Designing a nanobody against holo-[acyl-carrier-protein] synthase

A mostly helical site on holo-[acyl-carrier-protein] synthase mixes aromatic and aliphatic side chains with charged ones. A binder has to cover greasy surface while compensating any polar groups it strips of water. All structures and outcomes here are computed predictions, with nothing measured in a lab.

Target sequence: MKQYLGVDIIEISRIEKAIDRWGDAFLDRIFTPAEKEKYRNRPESLAARFAAKEAAVKALGCNEIIYRDIEIVADAGKRPEISLTGRAEVFARDLGIANLAVSLSHSRDYAVAVVSGFS

Starting nanobody: QVQLVESGGGLVQPGGSLRLSCAASGFTISRYSMIWVRQAPGKGPEWIAYIYLGSVYFRDDSTKGRFTISRDNAKNTLYLQMTSLKPEDTALYYCARVLGVFMEIDYRGPGTQVTVSS

Co-folded model of the target and the binder:
Amino acid sequence: MKQYLGVDIIEISRIEKAIDRWGDAFLDRIFTPAEKEKYRNRPESLAARFAAKEAAVKALGCNEIIYRDIEIVADAGKRPEISLTGRAEVFARDLGIANLAVSLSHSRDYAVAVVSGFS
Amino acid sequence: QVQLVESGGGLVQPGGSLRLSCAASGFTISRYSMIWVRQAPGKGPEWIAYIYLGSVYFRDDSTKGRFTISRDNAKNTLYLQMTSLKPEDTALYYCARVLGVFMEIDYRGPGTQVTVSS
């Protein structure tokens, strides 16, 4: 059994500044339509999800993954989950990873995410 | 080495049109994010149009209706077609390559001057 781990931390203000400067050009590069619709006005939630995607890329060890192929899904009252598509899904399957687990947190200024998987 | 060279600027009357070209060398233009930026006298740089993986974005709707960004991959060249030009479009226009998810410019050209005046 092999364990895969990734962690990332980001300043929430960095996400805010990128949105202010670039708008949808920035958002569409990273976030799925569903994530954008749900979190556009919640920069701390976007920052946490960006950190989760970065952590997932680190856990998978693949530099060519498009961030929109890694979606963080959170239904009300349930813990967040990772849904993979495209190259991210293929790469995880090739590693023998059935699921990636994620946990998110933020303070006033920072967001952090941890991602793990097992093959 | 990476190089970007703009052309097609000049003096044009209000209502006129120009097509700017950005010839790229040292890299394949279709593999990167590309952007047009303008800088008017006494103002900071302002991004205008962005192209990435076939998706096109404009900073605001006024240029979206008048400007078109495109590329010719065989010529490794980026274009900005401008129509219905106004005096406020007067600026130095340059293209740039954008890198990373936070859309940082790593190379730009020297620019081509566009002057819209009667």

Numbering runs sequentially along each chain rather than by an antibody scheme. Target residues are labelled as such, and all others belong to the binder, whose binding loops are CDR1, CDR2 and CDR3. Each design is made from, and compared with, the best so far, called the working design.

True or false: L99→T and F102→W, both in CDR3, would boost predicted affinity.

Result: True, predicted affinity goes up, and both mutations carry forward. Like the phenylalanine before it, W102 sits among target I10, R14, I15, A18, F26 and F50, and its larger ring may fill this mostly hydrophobic pocket better. T99 grazes target R29, where leucine has no steady contact, so either mutation could contribute.

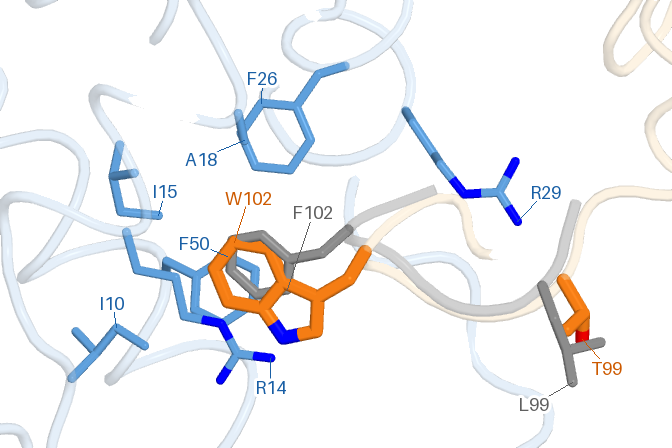
F102→W and L99→T, with old side chains gray, new ones orange, and target residues including F26, R29 and F50 blue. In every panel, a dashed line is a polar contact in that particular model; the text follows the consensus of the predictions, so the two can differ.

Is Y50→F in CDR2, with G100→A and W102→Y in CDR3, a neutral change for predicted binding?

Result: No, it is predicted to be highly detrimental. In the working design, Y50 and the G100 backbone hydrogen-bond to target R29, while W102 occupies the pocket. The mutations remove a hydroxyl, add a methyl and shrink a ring. The variant cannot be placed reliably on the target, so contacts cannot show which matters.

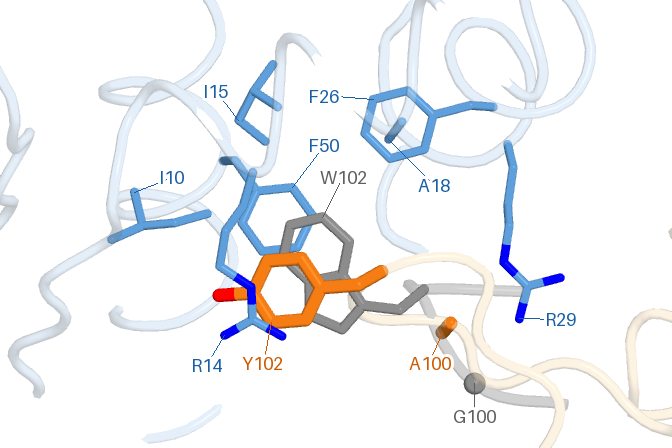
W102→Y and G100→A, with target I10, F26, R29 and F50.

If the binder carried Y50→L, plus V98→I and T99→S in CDR3, would its modelled binding get stronger?

Result: Yes, modelled binding strengthens, and all three join the working design. Position 50 trades contact with target A25 and a hydrogen bond to target R29 for contact with target W22, which I98 now reaches too. S99 still only brushes target R29, and Y52 loses its contact there. Better hydrophobic cover for the target tryptophan may explain the gain, though no mutation is isolated.

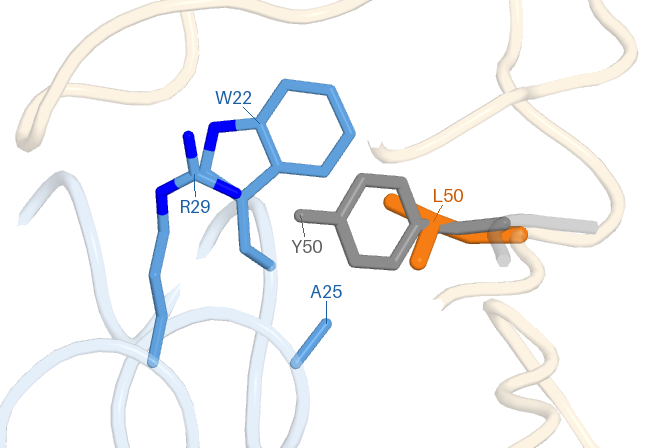
Y50→L beside target W22, A25 and R29.

Quick question: do Y57→L in CDR2 and I98→L improve predicted binding?

Result: No, predicted binding is far worse. Y57 lies against target D24, A25 and D28 and hydrogen-bonds to the last, whereas leucine reaches only the alanine. Position 98 touches target W22 either way, making the lost tyrosine ring and hydroxyl the likelier cause.

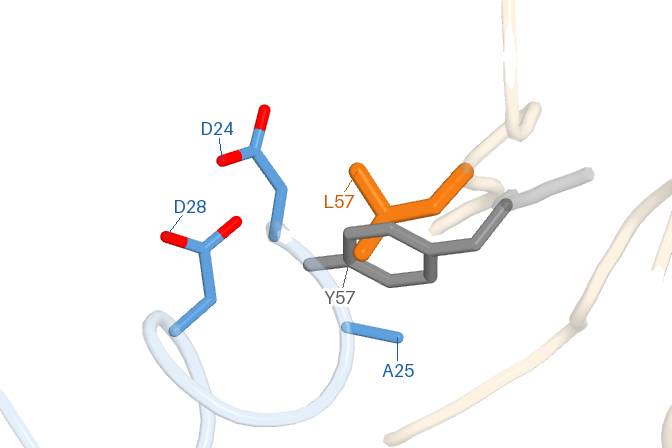
Y57→L beside target D24, A25 and D28.

True or false: I98→Q and S99→D would raise computed affinity.

Result: False; computed affinity stays about level, and the working design is unchanged. Q98 only skims target W22 and R29, where isoleucine rests against the tryptophan, and D99 loses serine's faint touch on target R29. Y52 regains contact with that arginine. These two CDR3 positions seem peripheral enough to tolerate polar side chains.

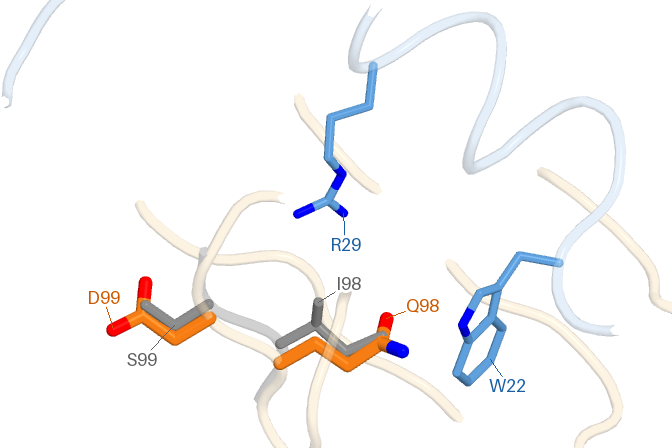
I98→Q and S99→D, with target W22 and R29.

Is the CDR3 pair W102→D and M103→I neutral as far as predicted binding goes?

Result: No, predicted binding suffers greatly. D102 gives up the pocket and makes a backbone hydrogen bond to target R29. Methionine's contacts with target W22, A25, F26 and R29 give way to isoleucine's with target A18, F26 and F50, plus a backbone hydrogen bond to target W22. V101 also loses target I30 and F50. The loop appears to rearrange, plausibly to avoid burying a charge.

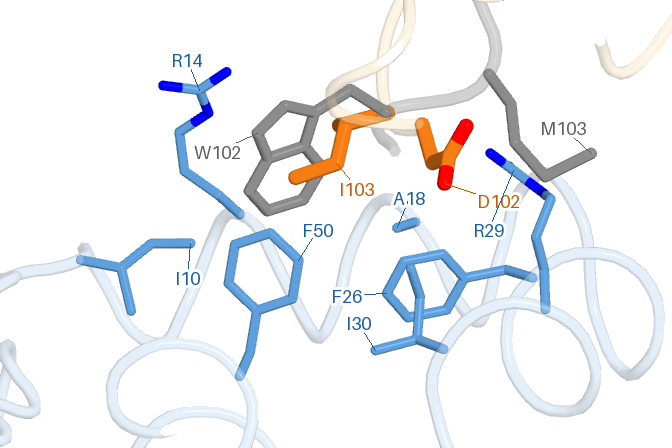
W102→D and M103→I, with target A18, F26, R29 and F50.

If the binder carried G100→E, would its predicted binding get stronger?

Result: No, it is predicted to weaken sharply instead. E100 keeps the backbone hydrogen bond to target R29 and adds a salt bridge, but L50 loses target W22 and V101 loses target I30. Glycine permits tight spacing and unusual backbone angles, which may matter more here than a charge pair.

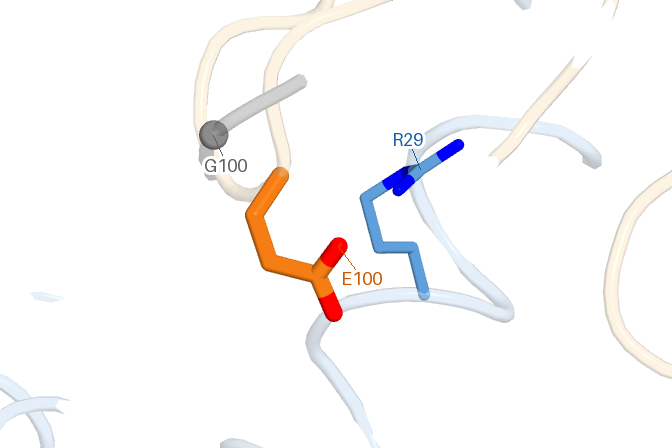
G100→E beside target R29.

Do V101→D and W102→L, neighbours in CDR3, make for better modelled binding?

Result: No, modelled binding is worse. D101 keeps target F50 and Y67 and hydrogen-bonds to the tyrosine, but loses target I30 and sits near the like charge of target E54. L102 retains target R14, F26 and F50 while losing target I10, I15 and A18. Repulsion and an underfilled pocket could both contribute.

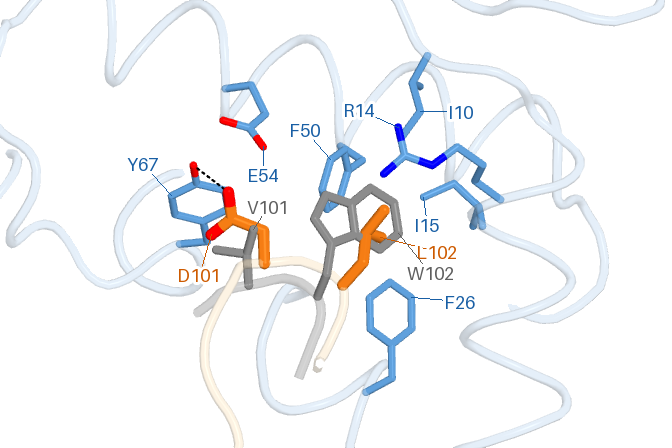
W102→L and V101→D, with target F26, F50, E54 and Y67.

True or false: V101→P would boost predicted affinity.

Result: True, predicted affinity rises, and proline enters the working design. It keeps valine's contacts with target F50 and Y67 but not target I30. In CDR2, Y52 gains target R29 and L53 gains target I66. Meanwhile, S33 loses its hydrogen bond to target R29, and I98 leaves target W22. Proline restricts the backbone and may hold CDR3 in a suitable shape, since the contacts alone give no clear explanation.

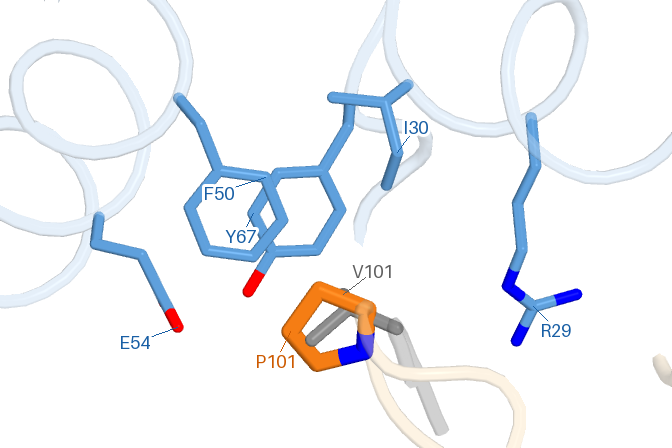
V101→P, with target I30, F50 and Y67.

Is Y52→L together with M103→R neutral for computed binding?

Result: No, computed binding is far poorer. In the working design, Y52 leans on target R29, and M103 lies among target W22, A25, F26 and R29. Arginine would bring positive charge into a greasy spot beside another arginine. That explanation is tentative, because the variant's placement is uncertain and the tyrosine is lost too.

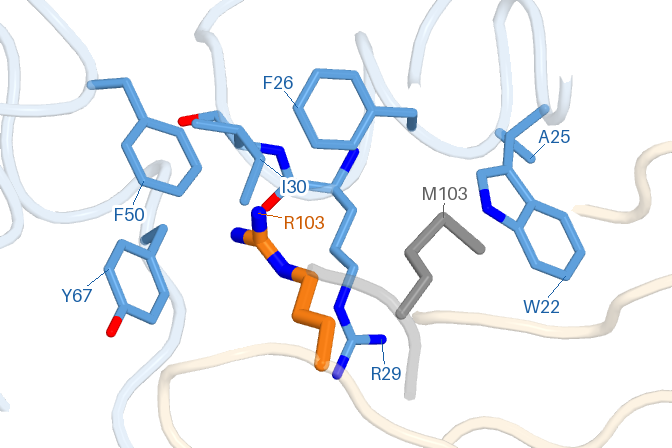
M103→R, laid onto the earlier design's pose, with target W22, A25, F26 and R29.

If the binder carried W102→Q, would it be expected to bind more strongly?

Result: No, it is expected to bind much more weakly. Of tryptophan's pocket partners, glutamine keeps only target F50 and, through a hydrogen bond, target R14. S33 regains its bond to target R29. This lone mutation shows that position 102 matters, and suggests that hydrogen bonding cannot replace its broad hydrophobic contact.

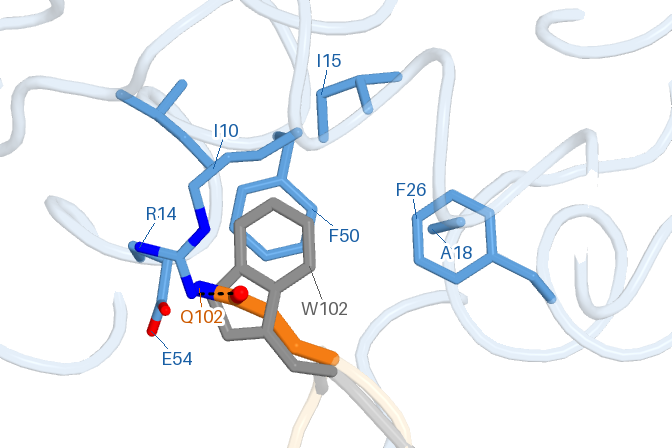
W102→Q, with target I10, R14, F26 and F50.

Quick question: do L53→Y in CDR2 and W102→N improve predicted binding?

Result: No, predicted binding falls steeply. N102 replaces the pocket contacts with a hydrogen bond to target R14. Y53 only grazes target I66, which leucine rests against, and L50 loses target W22. The resemblance to the glutamine design points to position 102 as the probable main cause.

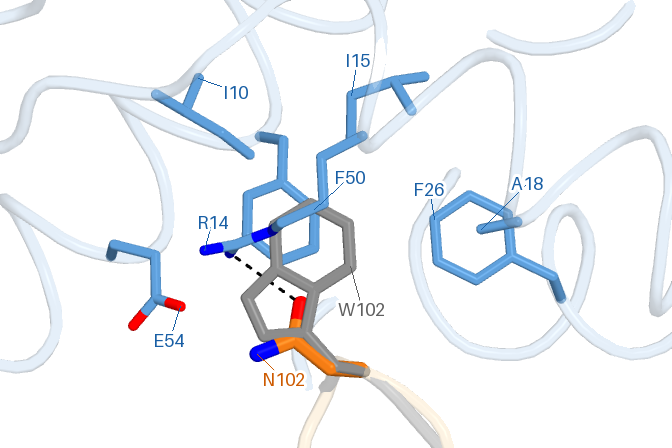
W102→N, with target R14, I15, F26 and F50.

True or false: R31→S in CDR1, with I98→L and M103→D, would raise modelled affinity.

Result: False; modelled affinity drops a long way. Position 31 has no steady contact before or after, and L98 gains target W22. D103 keeps target W22 and forms a salt bridge with target R29, but loses methionine's contacts with target A25 and F26. Putting a charge on that hydrophobic patch is the likeliest cost, though it is not tested alone.

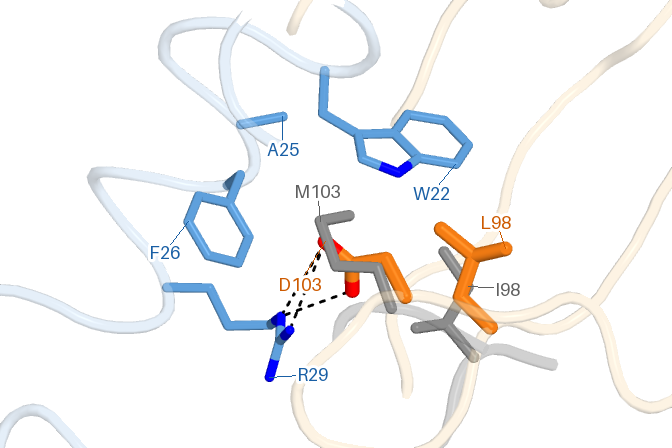
M103→D and I98→L, with target W22, A25, F26 and R29.

Is G100→H a neutral change for predicted binding?

Result: No, it is predicted to be very damaging. Histidine lies against target R29 and hydrogen-bonds to it, but glycine's backbone bond is gone. M103 loses that arginine and L53 loses target I66, and a new salt bridge from E104 to target R14 does not compensate. As with glutamate, a side chain here seems to disturb the surrounding fit.

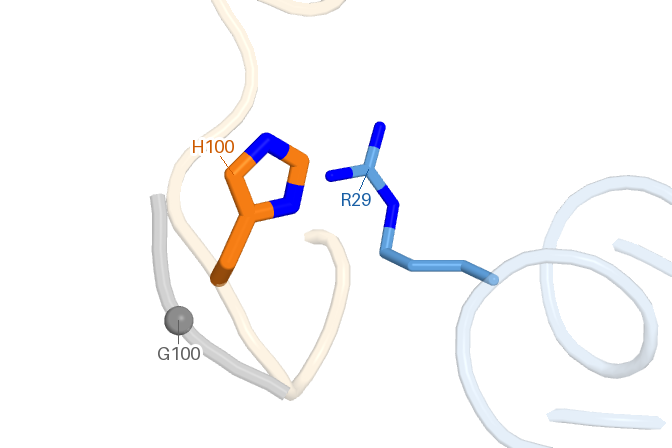
G100→H beside target R29.

If the binder carried L53→G, would its computed binding get stronger?

Result: No, computed binding stays about the same, and the working design keeps leucine. Glycine loses target I66, L50 loses target W22 and A25, and Y52 loses target R29, while S33 regains its hydrogen bond to that arginine. The lost contacts appear either dispensable or offset.

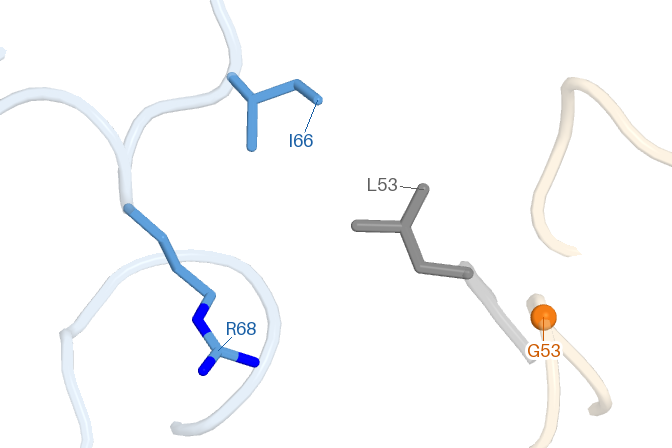
L53→G, with target I66 and R68.

Do R31→H and P101→Y make for better predicted binding?

Result: No, predicted binding is worse. Position 31 still has no steady contact. Y101 keeps proline's partners, target F50 and Y67, adds target R29 and I30, and hydrogen-bonds to the backbone of target Y67, while L53 loses target I66. The added contacts do not explain a decline, but losing proline's backbone restraint might.

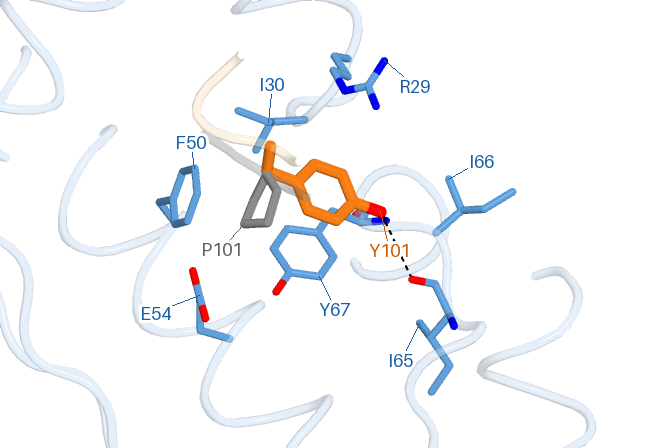
P101→Y, with target R29, I30, F50 and Y67.

True or false: S33→E and I35→V, both in CDR1, would boost predicted affinity.

Result: False; predicted affinity goes down. E33 turns a faint contact with target R29 into a salt bridge, but the shorter V35 hardly reaches target W22, which isoleucine sits against. Y52 and L53 also lose their contacts, although I98 regains target W22. Either mutation could be responsible.

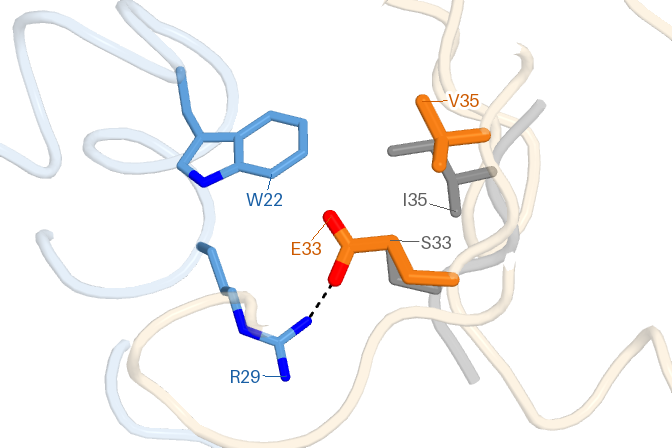
S33→E and I35→V, with target W22 and R29.

The best design overall carries Y50→L, V98→I, L99→S, V101→P and F102→W. It is predicted to bind far better than the starting nanobody, and its interface is modelled with confidence.

Final sequence: QVQLVESGGGLVQPGGSLRLSCAASGFTISRYSMIWVRQAPGKGPEWIALIYLGSVYFRDDSTKGRFTISRDNAKNTLYLQMTSLKPEDTALYYCARISGPWMEIDYRGPGTQVTVSS

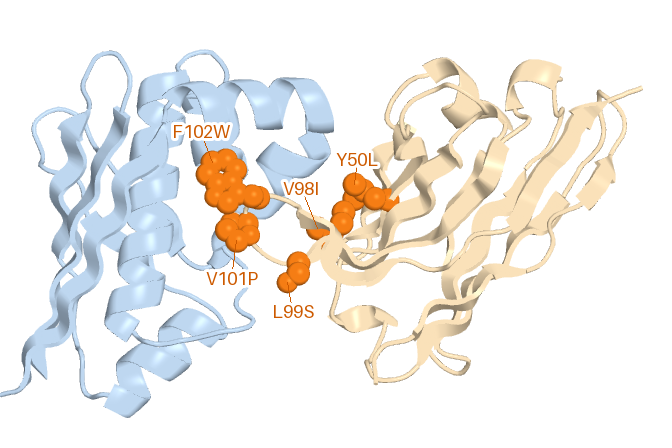
The whole final complex, with the target pale blue, the binder pale orange, and side chains that differ from the start as orange spheres.

The predictions favor a hydrophobic CDR3 segment at positions 100 to 103. Glycine suits 100, where the backbone bonds to target R29, and proline suits 101, against target F50 and Y67. Position 102 wants a large hydrophobic ring, tryptophan in the best design, for the pocket around target I10, I15, F26 and F50. At 103, flexible, uncharged methionine spans target W22, A25, F26 and R29, although its replacements are only tested alongside other mutations.

Around that core, the favored design surrounds target W22 with nonpolar I35, L50 and framework W47, and keeps Y57 hydrogen-bonded to target D28. Positions 53, 98 and 99 appear more forgiving. The predictions argue against a side chain at 100, small or polar residues at 102, and probably charge at 101 or 103. They also discourage trading hydrophobic fit for a salt bridge to target R29, since every design that forms one is predicted to bind worse.